Scientist: The surface this binder covers on ribosome-binding factor A, from Pseudomonadota, takes in several strands, their neighboring loops and a helix near the C-terminus.

The target sequence is MPREFSRTVRVAQTIKRAIAVLVSDWMRDRQFGMGSVTAVDVSPDMTQSRIYVSVYGSEDKSATLSELNYHSGRFRYLLSKEVRLRNIPALEFVLDESIEHGDGMSQMIGSLRSESQDG

The starting design, a 71-residue minibinder, is QPFFYDWDSPRLRRKAARAVREYAREAGYSPEIVAGVESLSDDQLAKLGRWLYEYVSDRRFARTLRRVLAQ

Modelled complex:
Amino acid sequence: MPREFSRTVRVAQTIKRAIAVLVSDWMRDRQFGMGSVTAVDVSPDMTQSRIYVSVYGSEDKSATLSELNYHSGRFRYLLSKEVRLRNIPALEFVLDESIEHGDGMSQMIGSLRSESQDG
Amino acid sequence: QPFFYDWDSPRLRRKAARAVREYAREAGYSPEIVAGVESLSDDQLAKLGRWLYEYVSDRRFARTLRRVLAQ
């Protein structure tokens, strides 16, 4: 396993444990429904991270994610106080949807085949 | 915002192609979609992987890709 991927896994696990509490508390306090951090991914250069969030009880999950991202700097600051990392990656919150993307997959496969034939 | 991975990297493209094939088999897609995935070239699969990761932000694909990259 390449060293950089091993380090990103450790950093992701560290971030996941700390950010889960911060996100859950923040969502409850603001009545945005319930949020659960389901996964964290960290870029190979460790400058970016994706925080996958499952949202329950919100009528507008997209708006909820927009609010989380609007406050990402605050979350990054709070995270810096919780963990001992030299640099905290920038945080991007993305919606975790556990559903098939069948229509989108079919359309994308068709588009890719058309690109080949146009070539 | 810049892409999370370097999708022009040949190594990344090969890994993404493998990840898409594994993901399609594991995610419960219809036989037609699985067959469609299996009909694509490695370069086409890498583009599909980029779309799944960067645009769709599918967590199941992200997990599969991370596993493949770690191998």

Colleague: The structures and changes in binding we discuss are all predicted, and none is measured. Each step mutates the best design so far and is compared with it.

Scientist: The first step pairs p.Ile33Asn with p.Leu69Ser. Ile33, in the binder's second helix, rests against target Gly102 and Met105, while Leu69, in the fourth, has no steady target contact. Briefly, what happens to binding?

Colleague: It is predicted to suffer badly, so neither mutation stays. No reliable bound structure emerges. Polar asparagine may be a poor partner for methionine, but losing the leucine could also unsettle the binder's fold.

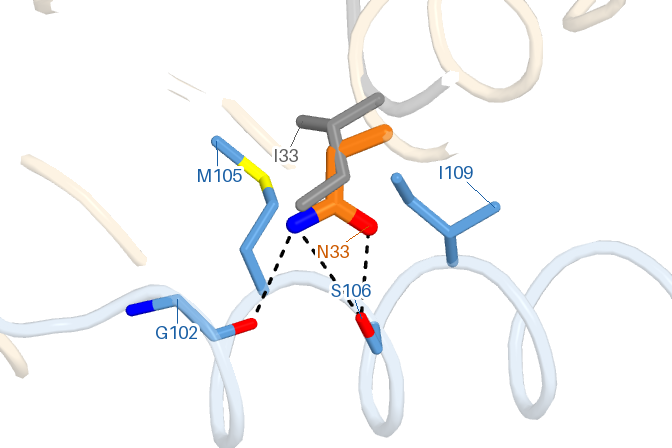
Binder mutation p.Ile33Asn near target Gly102, Met105, Ser106 and Ile109, with the old side chain gray, the new one orange and target residues blue. The close-ups each come from a single predicted structure, whose polar contacts are dashed; the text follows the consensus of the predictions, so the two can differ.

Scientist: Binder Leu40 sits in a loop against target Ile109. How does p.Leu40Met compare with the best design so far?

Colleague: It probably underperforms by a wide margin, and leucine stays. The binder has no convincing placement. Both side chains are hydrophobic, so the site may need leucine's branched shape rather than a longer, more flexible chain.

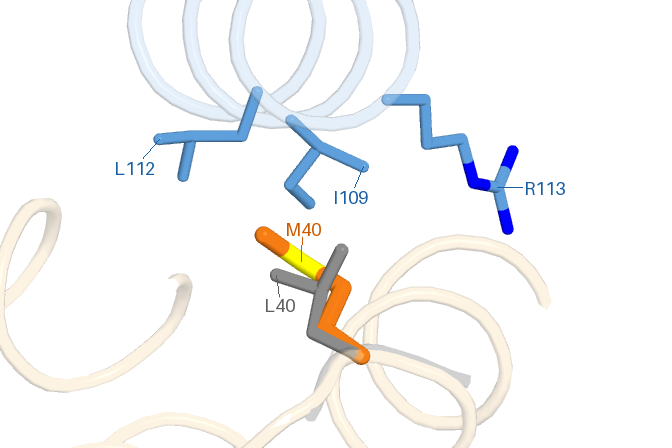
p.Leu40Met laid onto the earlier design's pose, with target Ile109, Leu112 and Arg113.

Scientist: Ser57, in the loop after the binder's third helix, touches target Val94. If we introduce p.Ser57Arg, should we expect improvement?

Colleague: Yes, improvement is expected, and this becomes the best design so far. Arginine keeps the Val94 contact and forms a salt bridge with target Glu92. That pairing seems to outweigh having the positive charge of target Arg50 nearby.

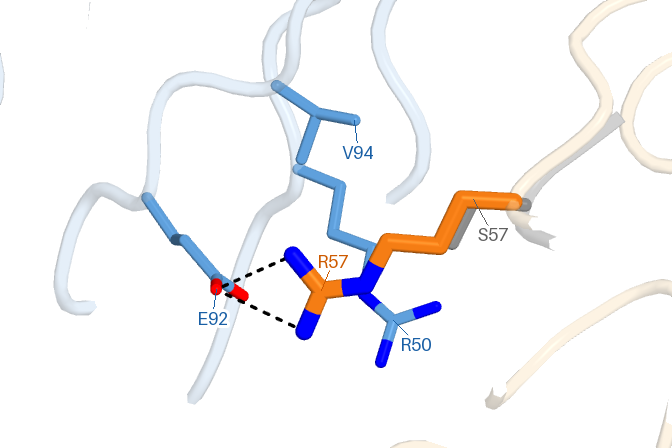
p.Ser57Arg with target Arg50, Glu92 and Val94.

Scientist: Arg66, in the binder's fourth helix, lies against target Val9, hydrogen-bonds to the Val40 backbone and forms a salt bridge with Asp41. What is the expected outcome of p.Arg66Asp?

Colleague: Probably much diminished binding, so arginine remains. The complex cannot be modelled with confidence. Aspartate would put a negative charge by target Asp41, and it is likely too short to replace the other contacts.

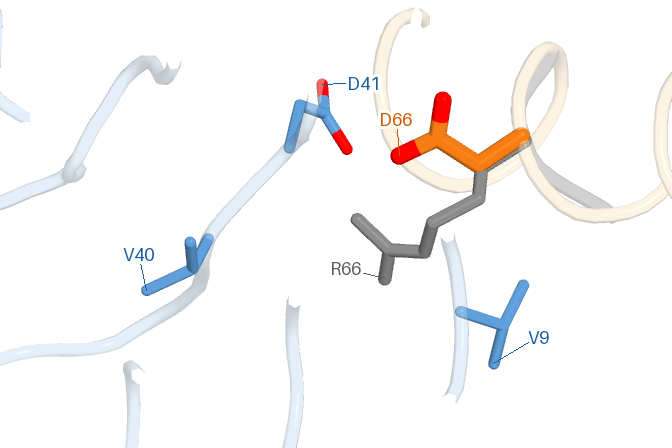
p.Arg66Asp laid onto the earlier design's pose, with target Val9, Val40 and Asp41.

Scientist: Binder Ser39, in the second helix, hydrogen-bonds to target Arg113, and Ala62, in the fourth, sits against target Tyr52. Do p.Ser39Thr and p.Ala62Asn together leave binding intact?

Colleague: No, they are predicted to impair it severely, and both are dropped. There is no trustworthy bound arrangement. Each adds bulk where a small residue meets the target, so crowding is plausible, though either could be responsible.

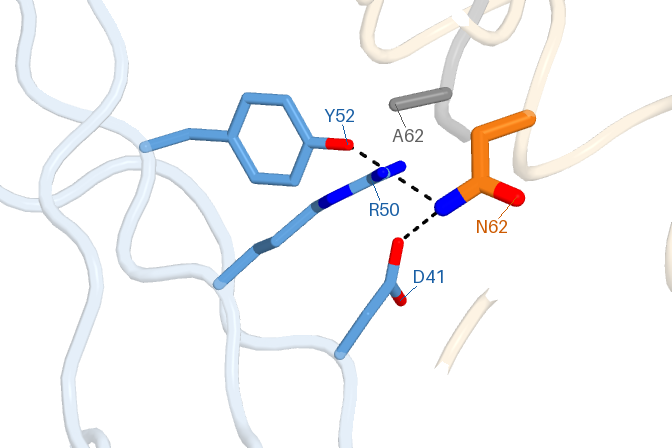
p.Ala62Asn with target Asp41, Arg50 and Tyr52.

Scientist: Tyr5, in the binder's opening loop, leans on target Pro44. Would you classify p.Tyr5Ser as enhancing, neutral or detrimental?

Colleague: Detrimental to predicted affinity, so tyrosine stays. Serine makes no steady contact, and the loop rearranges. Binder Phe4 leaves target Asp41, Val42 and Ser43, while binder Phe3 takes over at Asp41 and Val42, and the backbone of binder Pro2 hydrogen-bonds to target Gln48. The tyrosine ring on proline may hold the loop in a better position.

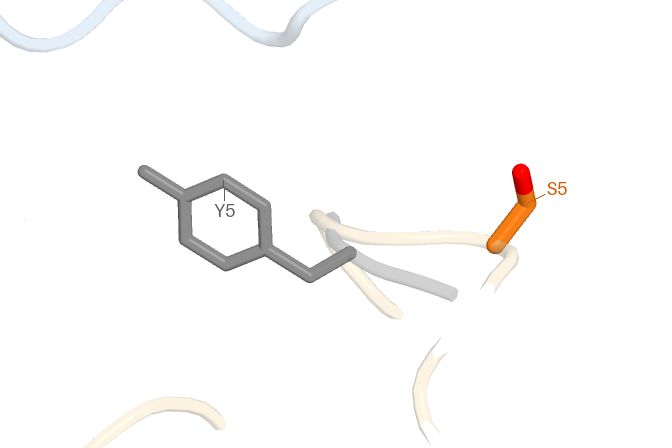
p.Tyr5Ser with the old binder laid onto the new pose and no target residue close enough to draw.

Scientist: Gln1, at the binder's tip, only grazes target Gln48, and Glu38, in its second helix, has no steady target contact. In short, what do p.Gln1Ser and p.Glu38Arg do together?

Colleague: They improve predicted binding, and both join Arg57 in the best design so far. Neither new residue holds a steady contact. Elsewhere, binder Ala70 meets target Phe5, while binder Asp58 loses its hydrogen bond to target His101 and binder Arg66 leaves target Val9. These shifts don't explain the gain, and neither mutation can be credited alone.

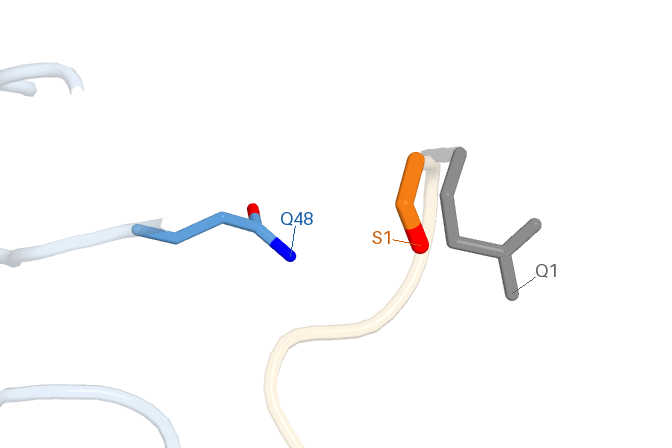
p.Gln1Ser with target Gln48.

Scientist: Leu48, in the binder's third helix, nestles against target Met105 and Met108. How do you evaluate p.Leu48Gly?

Colleague: It probably falls far below the best design so far, and is set aside. No dependable complex emerges. Glycine would leave a gap against the methionines and could also weaken the helix.

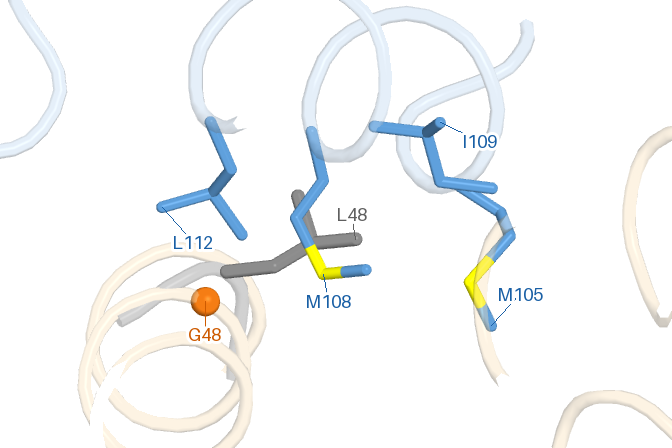
p.Leu48Gly with target Met105, Met108, Ile109 and Leu112.

Scientist: Val56, at the end of that binder helix, touches target His101. Should we expect p.Val56Leu to help?

Colleague: No, expect no meaningful change, so valine remains. Leucine touches the same histidine, and binder Asp58 trades packing against it for a hydrogen bond. The extra carbon apparently adds little here.

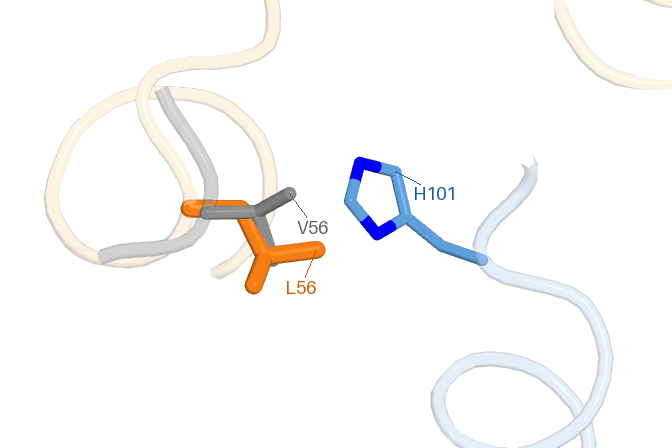
p.Val56Leu with target His101.

Scientist: Ala70, near the end of the binder's fourth helix, now contacts target Phe5. What outcome is expected for p.Ala70Val?

Colleague: Probably improved binding, and Val70 is carried into the best design so far. Valine also rests on Phe5, and binder Asp58 regains its hydrogen bond to target His101. A somewhat larger hydrophobic side chain may cover the aromatic ring more fully.

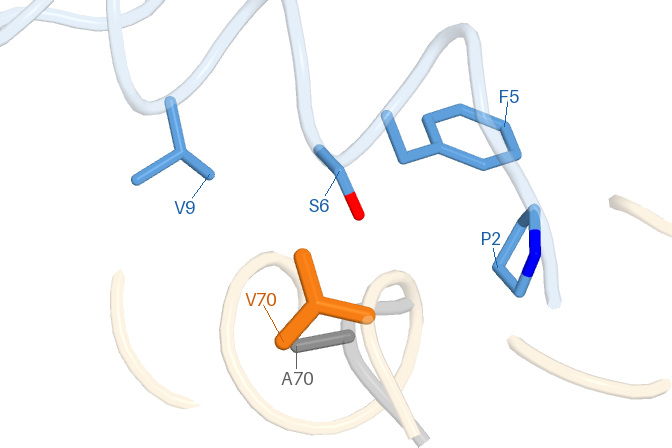
p.Ala70Val with target Pro2, Phe5, Ser6 and Val9.

Scientist: Neither Leu12, in the binder's first helix, nor Tyr55, in its third, steadily touches the target. Does binding stay intact with p.Leu12Phe and p.Tyr55Gly?

Colleague: Yes, predicted binding is essentially untouched, and with no gain the pair is not kept. Neither replacement makes a steady contact, which may be why such different side chains are tolerated.

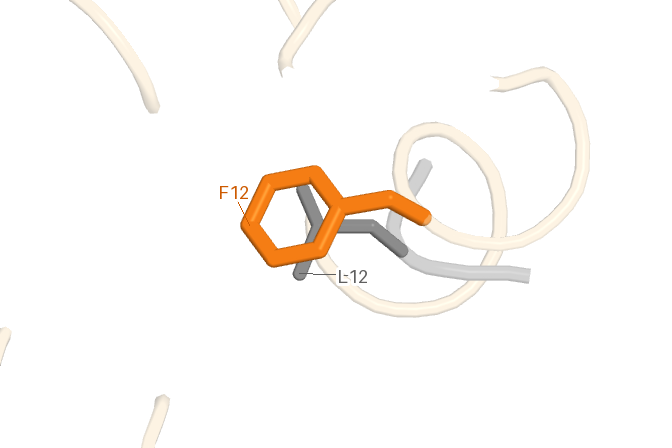
p.Leu12Phe, with no target residue close enough to draw.

Scientist: Binder Arg57 pairs with target Glu92 and touches Val94, close to Arg50. Binder Arg59, starting the fourth helix, lies against target Ala39, Tyr52 and Asp96, forming a salt bridge with that aspartate. How would you classify p.Arg57Gly with p.Arg59Glu?

Colleague: Strongly detrimental in the prediction, so both arginines stay. The binder's position becomes uncertain. Glycine cannot pair with target Glu92, and glutamate would likely repel target Asp96, but their effects can't be separated.

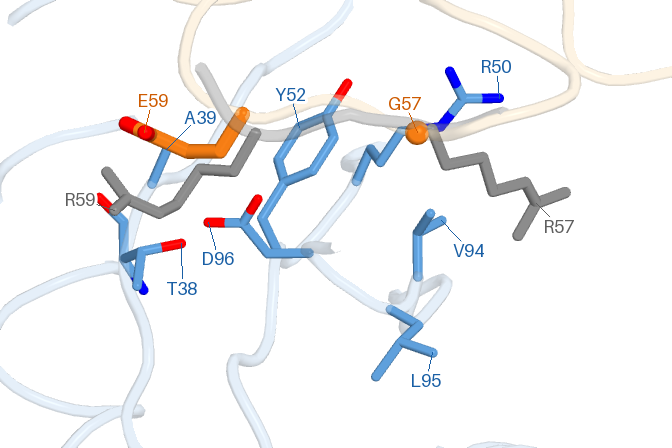
p.Arg59Glu and p.Arg57Gly with target Thr38, Ala39, Arg50, Tyr52, Val94, Leu95 and Asp96.

Scientist: Now p.Leu12Phe comes with p.Gly49Ala, in the binder's third helix. Neither original residue has a steady target contact. Briefly, the effect on binding?

Colleague: No real effect is predicted, and neither is adopted. This time Phe12 reaches target Met1 and Phe5, and binder Tyr5 also meets Phe5, while Ala49 makes no steady contact. Since the design fares similarly with or without the Phe12 contacts, they probably contribute little.

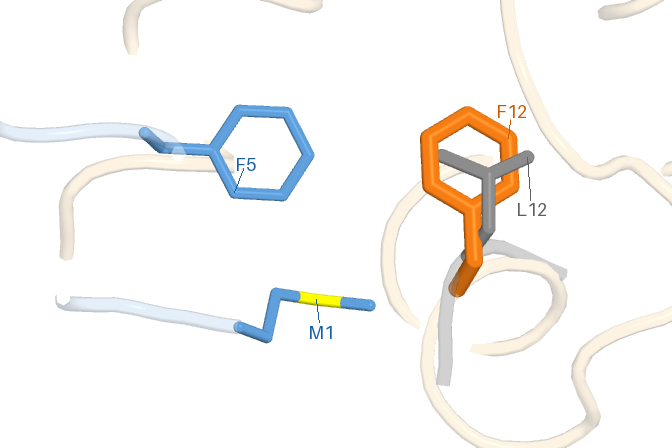
p.Leu12Phe with target Met1 and Phe5.

Scientist: Binder Leu48 sits against target Met105 and Met108, and binder Arg66 touches target Val9 and pairs with Asp41. How does p.Leu48Asp with p.Arg66Phe compare?

Colleague: It probably does far worse than the best design so far, and both are discarded. No credible bound structure results. Aspartate would bury a charge among methionines, and phenylalanine cannot form a salt bridge. Either might suffice, as both positions also fare badly when mutated alone.

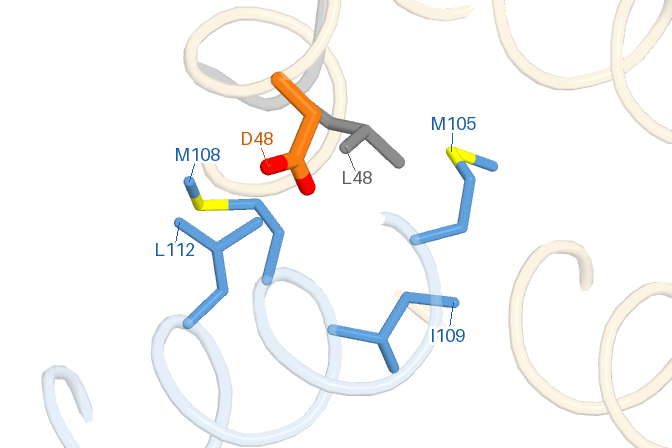
p.Leu48Asp laid onto the earlier design's pose, with target Met105, Met108, Ile109 and Leu112.

Scientist: Binder Arg59 still has its contacts with target Ala39 and Tyr52 and its salt bridge to Asp96. If we introduce p.Arg59Lys, should the binder improve?

Colleague: No, expect a large decline, so arginine is retained. Lysine touches the same residues and keeps the salt bridge, so the contacts alone don't explain it. Perhaps arginine's flat guanidinium group fits beside the tyrosine and aspartate better than lysine's compact amine.

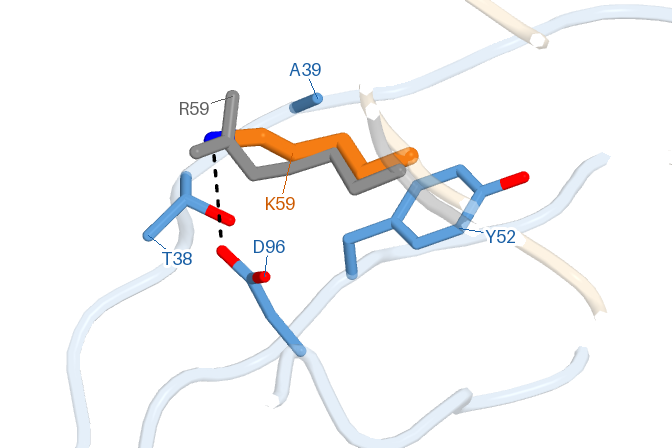
p.Arg59Lys with target Thr38, Ala39, Tyr52 and Asp96.

Scientist: Glu54, in the binder's third helix, forms a salt bridge with target Arg50. What should we expect from p.Glu54Arg?

Colleague: Probably greatly diminished binding, and glutamate stays. The new arginine hardly reaches target Arg50. Binder Phe4 also loses contact with that residue, while binder Tyr5 gains a hydrogen bond to target Asp41. Replacing an attraction with like charges is the likely cause.

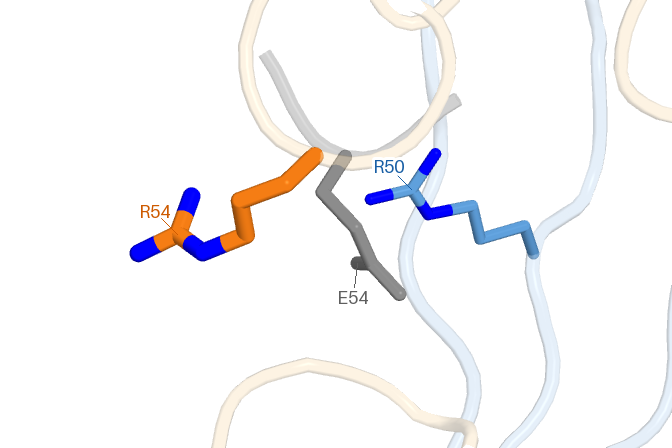
p.Glu54Arg with target Arg50.

Scientist: Which design comes out best overall?

Colleague: The one carrying p.Gln1Ser, p.Glu38Arg, p.Ser57Arg and p.Ala70Val. Its predicted binding is far better than the starting design's, and its interface is modelled with confidence.

Its sequence is SPFFYDWDSPRLRRKAARAVREYAREAGYSPEIVAGVRSLSDDQLAKLGRWLYEYVRDRRFARTLRRVLVQ

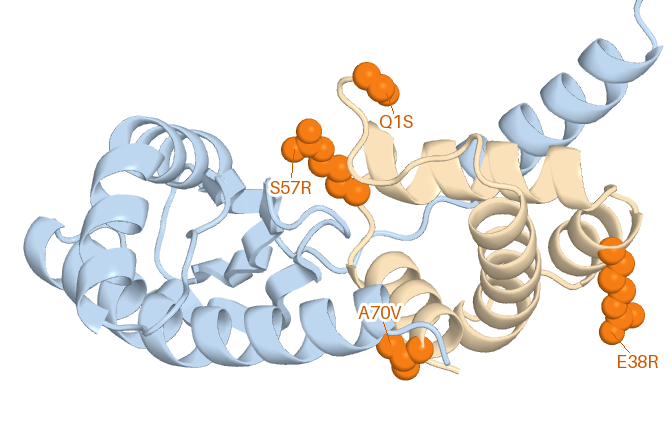
The whole final complex, with the target pale blue, the binder pale orange and side chains that differ from the start as orange spheres.

Scientist: So what does this target want from a binder?

Colleague: Along the target helix bearing Met105, Met108, Ile109 and Leu112, the predictions favor well-fitted hydrophobic side chains, particularly leucine at binder positions 40 and 48. Binder Tyr29, Ile33, Trp51 and Leu52 share that patch, though none is tested alone.

Across the strands and adjoining loops, they favor complementary charges: binder Glu54 for target Arg50, and arginines at binder positions 57, 59 and 66 for target Glu92, Asp96 and Asp41. At the edges, they favor binder Tyr5 on target Pro44, with binder Phe4 seated alongside, and valine over alanine at binder position 70, against target Phe5.

The predictions argue against reversing those charges, stripping side chains from the hydrophobic patch and, less certainly, enlarging binder Ser39 and Ala62 together. They also warn against assuming that similar residues are interchangeable, since methionine at binder position 40 and lysine at 59 are both predicted to cost a great deal.